Tuning a minibinder against uridine kinase

The target is uridine kinase from Bacillales, possibly a single domain of the full protein. The site of interest combines helix and loop surfaces with a short strand near the end of the chain.

Target sequence: MIRQTDQSYIIGIDGGGGSGKTTYARTLQRQLQGSILFELDDFIHMEKIRYNDNYEEWYCYYYLQWRYDYLVEKILQPLKNGLDINETIEIYDKATDSYTLRKFAVPAGTTVIVEGVFLQRPELRSYFDKVIYLDVDKKTRLKRALDRDTYIGSSEEIVSKYENRYFPAEDRYIEQCNPLLFADVIKK

Starting binder, a 94-residue miniprotein: QLRLSPRARAAALDEAKAAVAAAAGDDPDEGLSFEELDELLSGNKPLIADADFYEAFLRFFAEVRREAGDPDAVPSPRSLASFLESFQQQQEQQ

Co-folded model of the target and the binder:
């Protein structure tokens, strides 16, 4: 009989776009020897799904952007059941709008970090032992995005995408899930 | 989705109800401050890890804000106690 005392400890790094989540999560991973980092953006749906002309941009971002069931099935649920992960996972490649395969080997009991937006949604929250929320205001995050997200296009295109897609989806997230209230740690 | 055992859930609900009663002070209809609510939720971490409770609480909290017409509204101790009692009764019927 295998004891289930070896459940993985799962840390969520939550925050809006431009909040510094990726840098924070990678720094934490380096500090926690043996930990494994999963980035939510590896679990994005292809463009044909996450861009749907029947819906507002923010709706697509909040509801259609990520393969949450896939993340839960392949990663989160096995980890909380005390299982080893030895899986080949479909990782989204933005440059080609397609999936590439990557093998993950995660022993039971490994500390795991997940970074992404909207992590405290009902579909995911119960899997996190700890959630750290990066509370950076929209103005600061937009300024960072103008320097970072040049793949979107001009400054005007970046602002438009943030104002029509990302910020309204975040407003929905705040309204529905109140991430400041439910996070274990708030970082600014 | 994760769920507490029935025994652990009942114990956590009893603790939450006691904490709400203590926080009520002189006026159970006066809304909690955000800090007071945060302290209550921090003390009841096991409940937030229960997926059924978390989903029910999110719906309750959204309704409080919708009825108040205020995105920053926080439930009163009385309304929160009523929610906890209702959730517990639903659980006991299973």
């Amino acid at each position: 009989m295998i004891r289930q005392t070896d459940q993985s400890y799962i840390i969520g790094i939550d925050g809006g776009g431009g909040s510094g989540k990726t840098t924070y999560a990678r720094t934490l991973q380096r500090q926690l020897q043996g930990s494994i980092l999963f980035e939510l953006d590896d679990f994005i749906h292809m463009e044909k799904i996450r861009y749907n002309d029947n819906y507002e941009e923010w709706y697509c971002y909040y509801y259609l952007q990520w393969r949450y069931d896939y993340l839960v099935e392949k990663i989160l649920q096995p980890l909380k059941n005390g299982l080893d992960i030895n899986e080949t996972i479909e990782i989204y490649d933005k440059a080609t709008d397609s999936y590439t395969l990557r093998k993950f080997a995660v022993p039971a009991g490994t500390t795991v970090i997940v970074e992404g937006v909207f992590l405290q949604r009902p579909e995911l929250r119960s899997y996190f032992d700890k959630v750290i929320y990066l509370d950076v205001d929209k103005k600061t995050r937009l300024k960072r995005a103008l320097d970072r997200d040049t793949y979107i296009g001009s400054s005007e295109e970046i602002v438009s995408k943030y104002e029509n897609r990302y910020f309204p989806a975040e407003d929905r997230y705040i309204e529905q899930c109140n991430p400041l209230l439910f996070a274990d740690v708030i970082k600014k | 989705q994760l769920r507490l055992s029935p025994r652990a859930r009942a114990a956590a609900l009893d603790e939450a109800k006691a904490a709400v009663a203590a926080a009520a002070g002189d006026d159970p209809d006066e809304g909690l401050s955000f800090e007071e609510l945060d302290e209550l939720l921090s003390g009841n971490k096991p409940l937030i890890a229960d997926a059924d409770f978390y989903e029910a609480f999110l719906r309750f909290f959204a309704e409080v804000r919708r009825e108040a017409g205020d995105p920053d509204a926080v439930p009163s101790p009385r309304s929160l106690a009523s929610f906890l009692e209702s959730f517990q009764q639903q659980q006991e019927q299973q």

Most of the site lies in two stretches of the target, Gln120 to Asp129 and Glu175 to Ile186. Every structure here is a model, and every effect on binding comes from a computed assessment of the interface rather than an experiment. Each variant is built on the best design so far, the baseline, and compared with it. The starting binder has no reliable pose on the target.

The first variant combines p.Phe34Asn in the binder's second helix with p.Lys45His in its third, and it is a poorer predicted binder. One mutation trades an aromatic ring for a small amide, and the other gives up a dependable positive charge. Neither design can be placed with confidence, so contacts cannot explain the difference.

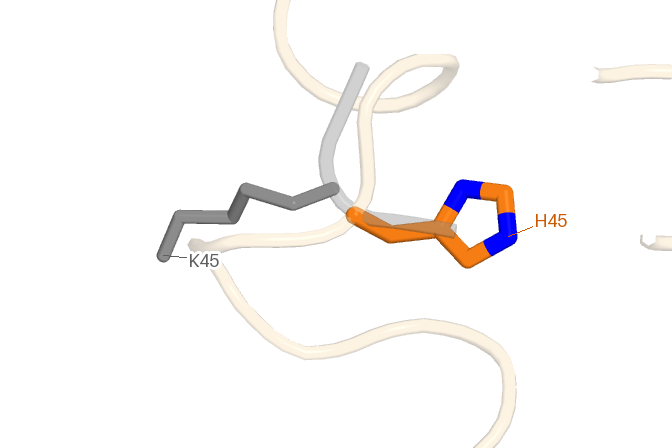
Binder p.Lys45His, with the old binder overlaid on the new pose and no target residue near enough to draw; close-ups show old side chains in gray, new ones in orange and target residues in blue. Each close-up shows one of several predicted models, with close polar atoms joined by dashes; the description keeps to bonds found in a majority of the models.

Pairing p.Leu41Ile in helix 2 with p.Phe57Val in helix 4 is predicted to destabilize the complex. Both new side chains branch close to the backbone, which generally suits helices less well. That could contribute, but there is no trustworthy pose to check it against.

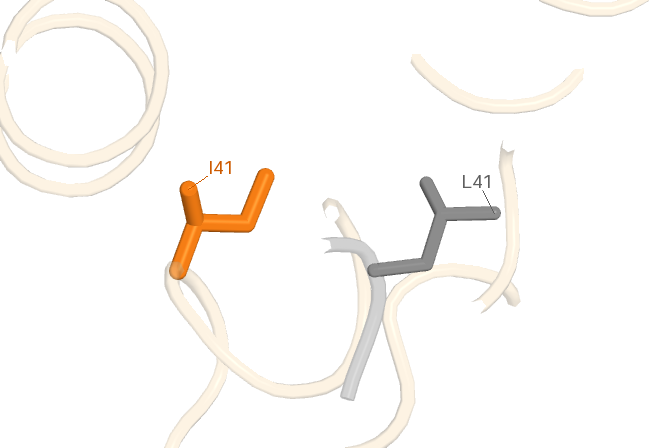
Binder p.Leu41Ile, with the old binder overlaid on the new pose and no target residue within drawing range.

With p.Ala51Asp and p.Tyr54Arg, both in helix 4, predicted affinity falls. Two uncharged side chains about a turn apart become charged at once. The binding geometry remains uncertain, and the effects of the two cannot be separated.

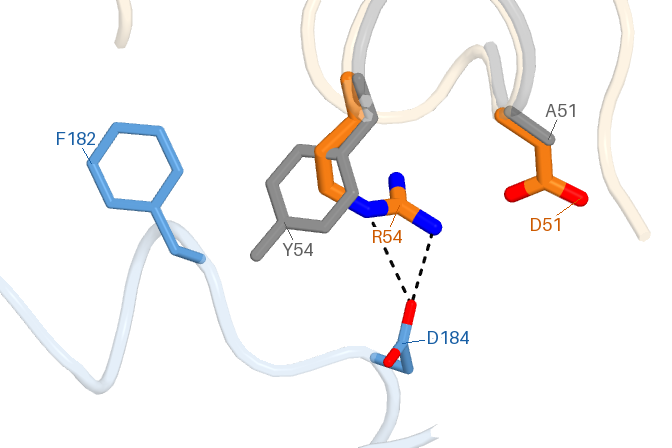
Binder p.Tyr54Arg and p.Ala51Asp near target Phe182 and Asp184, with the old binder overlaid on the new pose.

On its own, p.Ile48Lys in helix 3 is expected to reduce affinity. A compact hydrocarbon gives way to a long, charged side chain, which would be costly to bury. This suggests a preference for nonpolar character, although neither model is firm enough to show why.

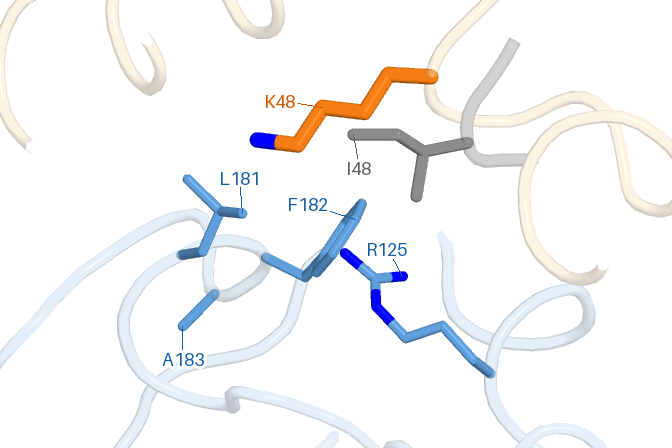
Binder p.Ile48Lys with target Arg125, Leu181, Phe182 and Ala183.

At the binder's N-terminus, p.Gln1Gly is predicted to stabilize the complex. The binder now adopts a well-defined pose, in which the backbone of Gly1 hydrogen-bonds to target Tyr127. Glycine is flexible and has no side chain to accommodate, which may let the terminal loop lie close to the surface. This variant becomes the baseline.

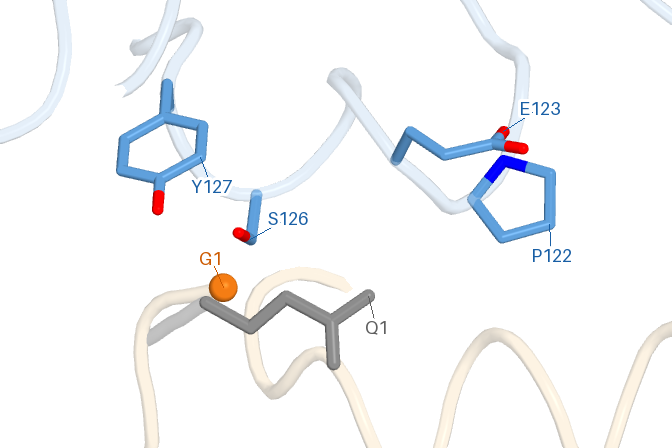
Binder p.Gln1Gly with target Pro122, Glu123, Ser126 and Tyr127.

When p.Ala51Leu is introduced into helix 4, the modelled interface deteriorates sharply. Ala51 only grazes target Ser126, yet with leucine the binder no longer has a convincing placement. A light contact need not mean spare room, and the larger side chain probably obstructs the helix's approach.

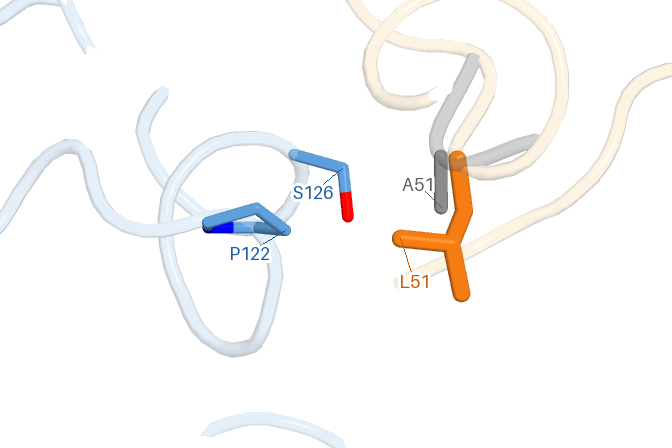
Binder p.Ala51Leu beside target Pro122 and Ser126.

The combination of p.Gly1Ser and p.Leu58Ile gives a poorer predicted binder. In the baseline, Gly1 bonds to target Tyr127, while Leu58 in helix 4 rests against target Pro122, Cys177 and Phe182. The variant's pose is uncertain. A less flexible terminus, a differently shaped side chain at 58, or both could be responsible.

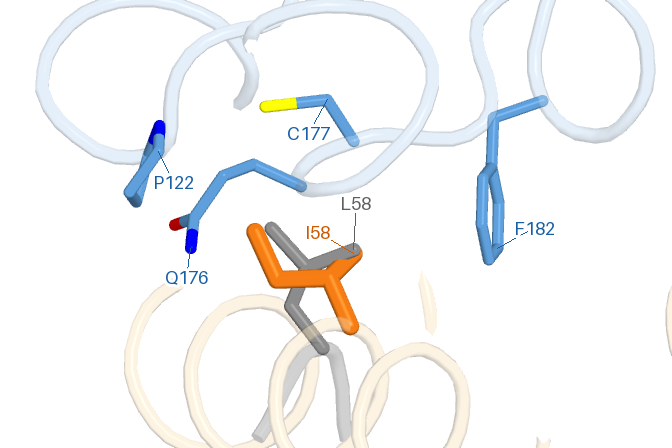
Binder p.Leu58Ile among target Pro122, Gln176, Cys177 and Phe182.

Back at position 51, p.Ala51Ile makes predicted affinity fall steeply. Where alanine brushes target Ser126, isoleucine leaves no dependable pose. Two bulky hydrophobic residues of different shape now give the same result, pointing to size as the likely problem.

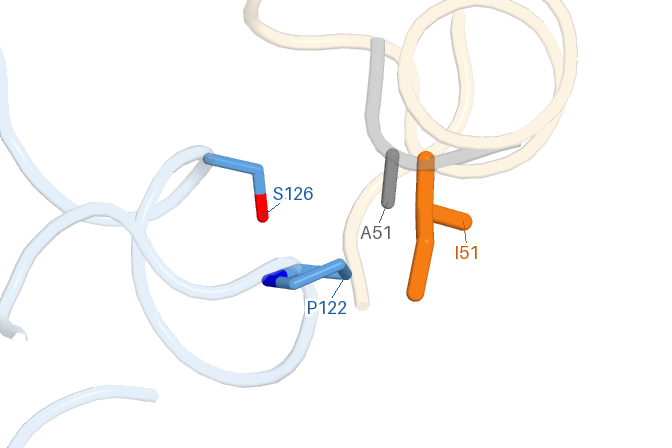
Binder p.Ala51Ile beside target Pro122 and Ser126.

Further along helix 4, p.Phe61Gln is expected to reduce affinity greatly. The phenylalanine ring lies against target Asn178 and Leu181, and with glutamine the binder cannot be positioned reliably. A polar amide is presumably a poor partner for the hydrocarbon side chain of target Leu181.

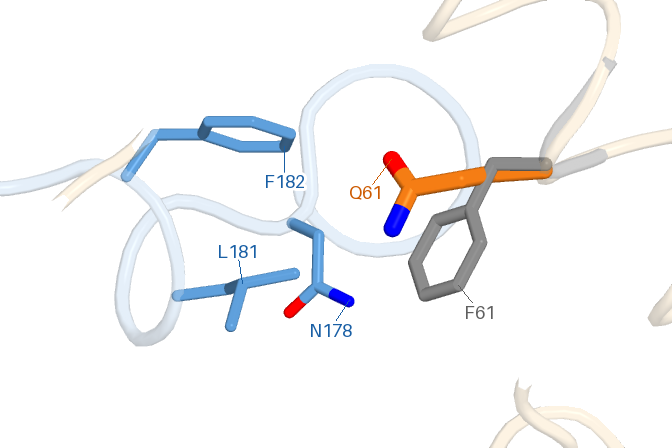
Binder p.Phe61Gln, overlaid on the earlier design's pose, with target Asn178, Leu181 and Phe182.

In the terminal loop, p.Gly1Tyr yields a much poorer predicted binder. The defined pose, with its backbone bond to target Tyr127, gives way to an uncertain one. Glutamine and tyrosine both fare worse than glycine, as does the serine-containing pair, so smallness or flexibility seems to matter here.

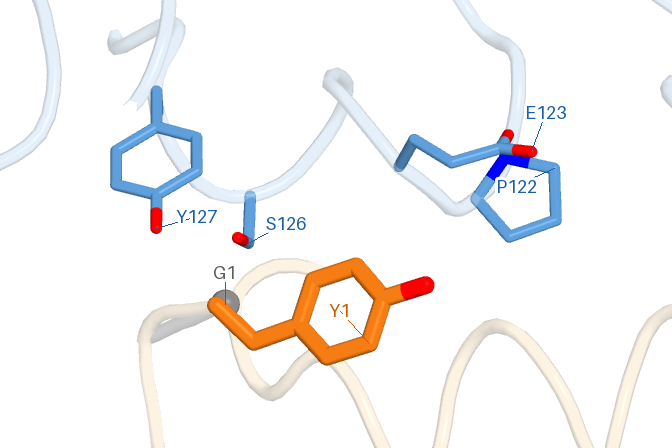
Binder p.Gly1Tyr with target Pro122, Glu123, Ser126 and Tyr127.

Together, p.Lys45Arg and p.Ala51Gly leave predicted affinity about the same. Like lysine, Arg45 forms a salt bridge with target Asp184 while sitting near the similarly charged target Arg125, and it adds a hydrogen bond to the backbone of target Asp129. Gly51 still just skims target Ser126, consistent with a small residue fitting there. Elsewhere, binder Phe34 gains contact with target Leu180, and Gly1 loses its bond to target Tyr127. The gains and losses may cancel, and neither mutation is kept.

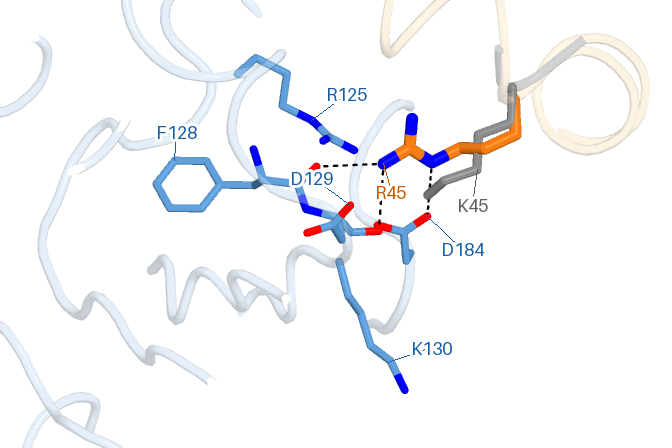
Binder p.Lys45Arg with target Arg125, Phe128, Asp129, Lys130 and Asp184.

With p.Asp38Arg in helix 2 and p.Phe61Leu in helix 4, the modelled interface improves greatly. Asp38 hardly reaches target Leu181, whereas Arg38 hydrogen-bonds to the backbone of target Leu180, Leu181 and Ala183. Arginine is long and can donate hydrogen bonds to carbonyl oxygens, which a charged aspartate cannot. Leu61 touches target Asn178 and Leu181 more lightly than phenylalanine does, while binder Phe34 picks up target Leu180 and binder Lys45 bonds to the backbone of target Asp129. The arginine bonds are a plausible explanation, but neither mutation is tested alone. Both enter the baseline.

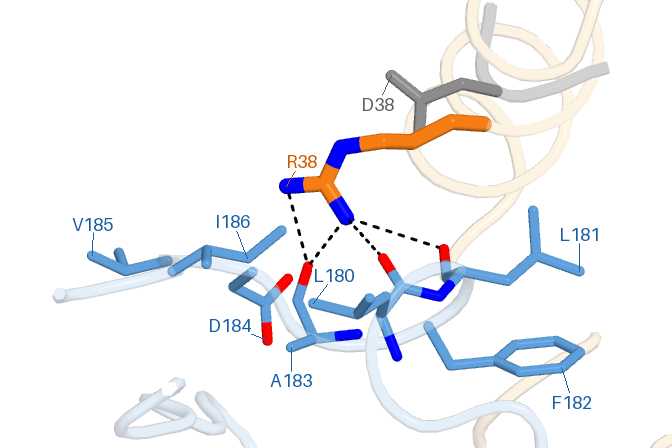
Binder p.Asp38Arg alongside the target stretch from Leu180 to Ile186.

Combining p.Arg38Trp with p.Leu58Tyr is predicted to destabilize the complex severely, and no clear pose remains. Tryptophan cannot reproduce arginine's spread of bonds to the target backbone, and tyrosine may be too large for leucine's place against target Pro122, Cys177 and Phe182. Either could account for the decline.

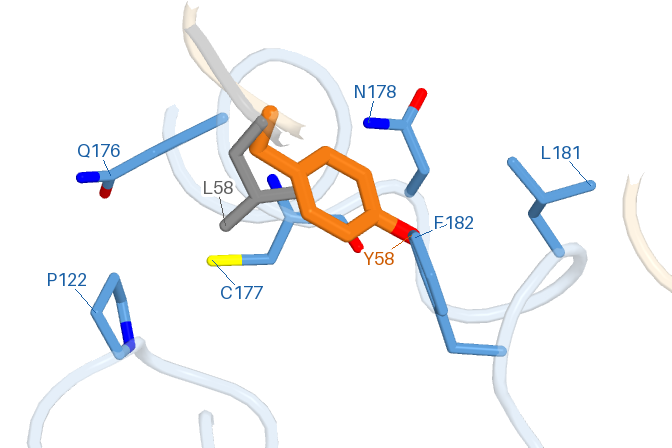
Binder p.Leu58Tyr, overlaid on the earlier design's pose, with target Pro122, Gln176, Cys177, Asn178, Leu181 and Phe182.

Tested alone, p.Phe34Asn lowers predicted affinity. Phe34 covers target Leu180 and Leu181, but asparagine makes only glancing contact with the latter. Binder Leu61 gains packing against target Phe182, apparently too little to compensate. The two target leucines seem to need a sizeable nonpolar partner, and Phe34 stays.

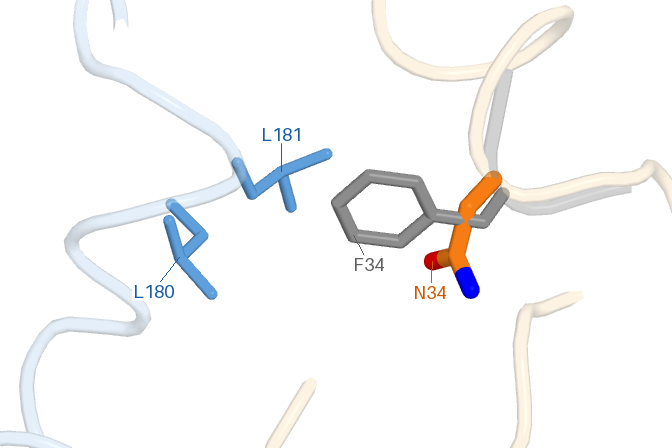
Binder p.Phe34Asn beside target Leu180 and Leu181.

The helix 2 mutation p.Leu41Met leaves the modelled interface about as good as before. Methionine sits against target Leu181 and Phe182 just as leucine does, and binder Leu61 gains contact with target Phe182. A hydrophobic residue of similar volume appears to do the same job, and the baseline is unchanged.

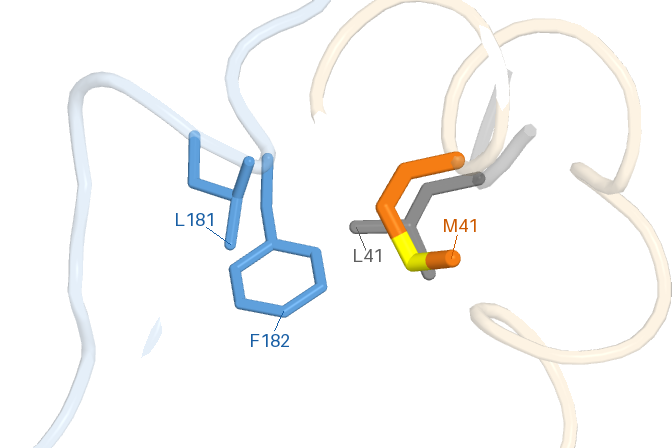
Binder p.Leu41Met beside target Leu181 and Phe182.

In helix 4, p.Leu58Asn has no appreciable effect on predicted affinity. Asparagine keeps leucine's contacts with target Cys177 and Phe182, loses target Pro122 and adds a hydrogen bond to target Asn178. Binder Arg38 gains a bond to the backbone of target Asp184, but binder Lys45 loses its bond to target Asp129, and binder Ile48 no longer leans on target Arg125. New polar contacts may offset the losses. The baseline keeps Leu58.

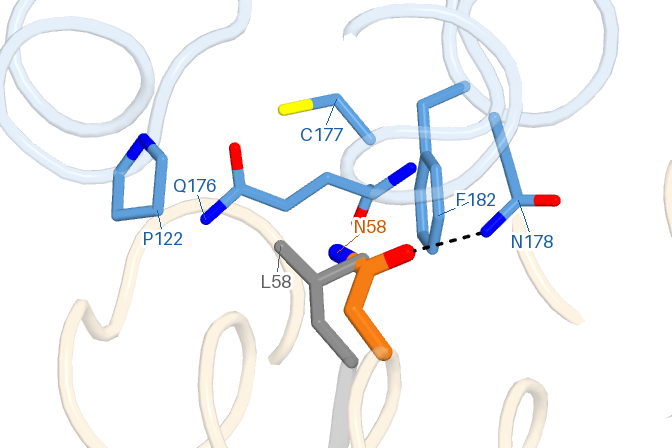
Binder p.Leu58Asn among target Pro122, Gln176, Cys177, Asn178 and Phe182.

Returning to position 41, p.Leu41Val is expected to enhance affinity. Valine retains leucine's contacts with target Leu181 and Phe182, and binder Leu61 now meets target Phe182 too. That extra contact also appears with methionine, to no net benefit, so the contacts alone do not explain the gain. Perhaps the shorter side chain allows a closer fit. Val41 is carried forward.

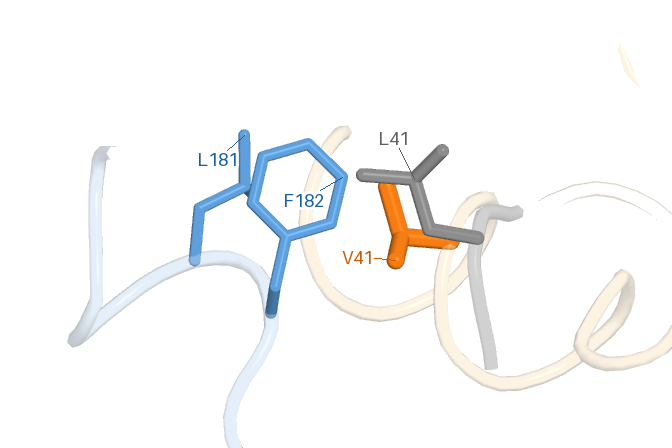
Binder p.Leu41Val beside target Leu181 and Phe182.

With p.Gly31Pro, in the loop before helix 2, predicted affinity holds roughly steady. Neither residue makes a persistent contact with the target, so stiffening this loop seems to matter little to the interface. Gly31 is retained.

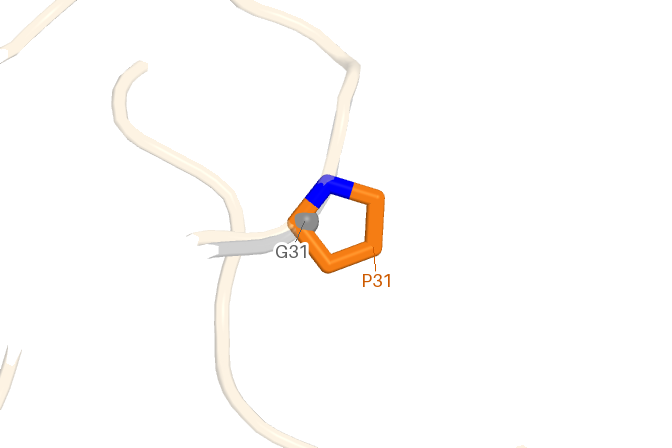
Binder p.Gly31Pro, with no target residue close enough to draw.

The best design overall carries p.Gln1Gly, p.Asp38Arg, p.Leu41Val and p.Phe61Leu. It is a far better predicted binder than the start, and its interface is modelled with confidence.

Final sequence: GLRLSPRARAAALDEAKAAVAAAAGDDPDEGLSFEELRELVSGNKPLIADADFYEAFLRFLAEVRREAGDPDAVPSPRSLASFLESFQQQQEQQ

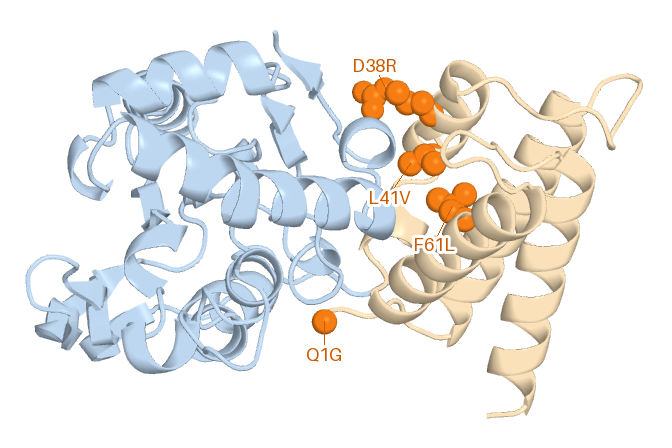
The whole final complex, with the target in pale blue, the binder in pale orange and side chains that differ from the start as orange spheres.

Against this target, the predictions favor nonpolar cover for target Leu180, Leu181 and Phe182. The binder's Phe34, Leu37 and Val41 supply it from helix 2, while its Ile48, Tyr54, Phe57, Leu58 and Leu61 gather around target Phe182. Among the residues tried, the preference is for an aromatic ring at 34, a small hydrophobic side chain at 41 and nonpolar residues at 48 and 61. Position 58 accepts either leucine or a hydrogen-bonding asparagine.

Around that core, the models favor polar contacts, often to the target's backbone. Binder Arg38 reaches the main chain of target Leu180, Leu181 and Ala183, and either lysine or arginine at 45 pairs with target Asp184. Binder Tyr54 and Arg65 hydrogen-bond to target Gln120 and Asn178 respectively, though their individual contributions are untested. At the N-terminus, glycine is preferred, with binder Leu2 lying against target Lys80, Ser126 and Tyr127.

The predictions argue most strongly against bulk at binder positions 1 and 51 and a polar amide at 61, and also against asparagine at 34 or lysine at 48. Large aromatics at 38 and 58 look best avoided as well, although they are tried only as a pair.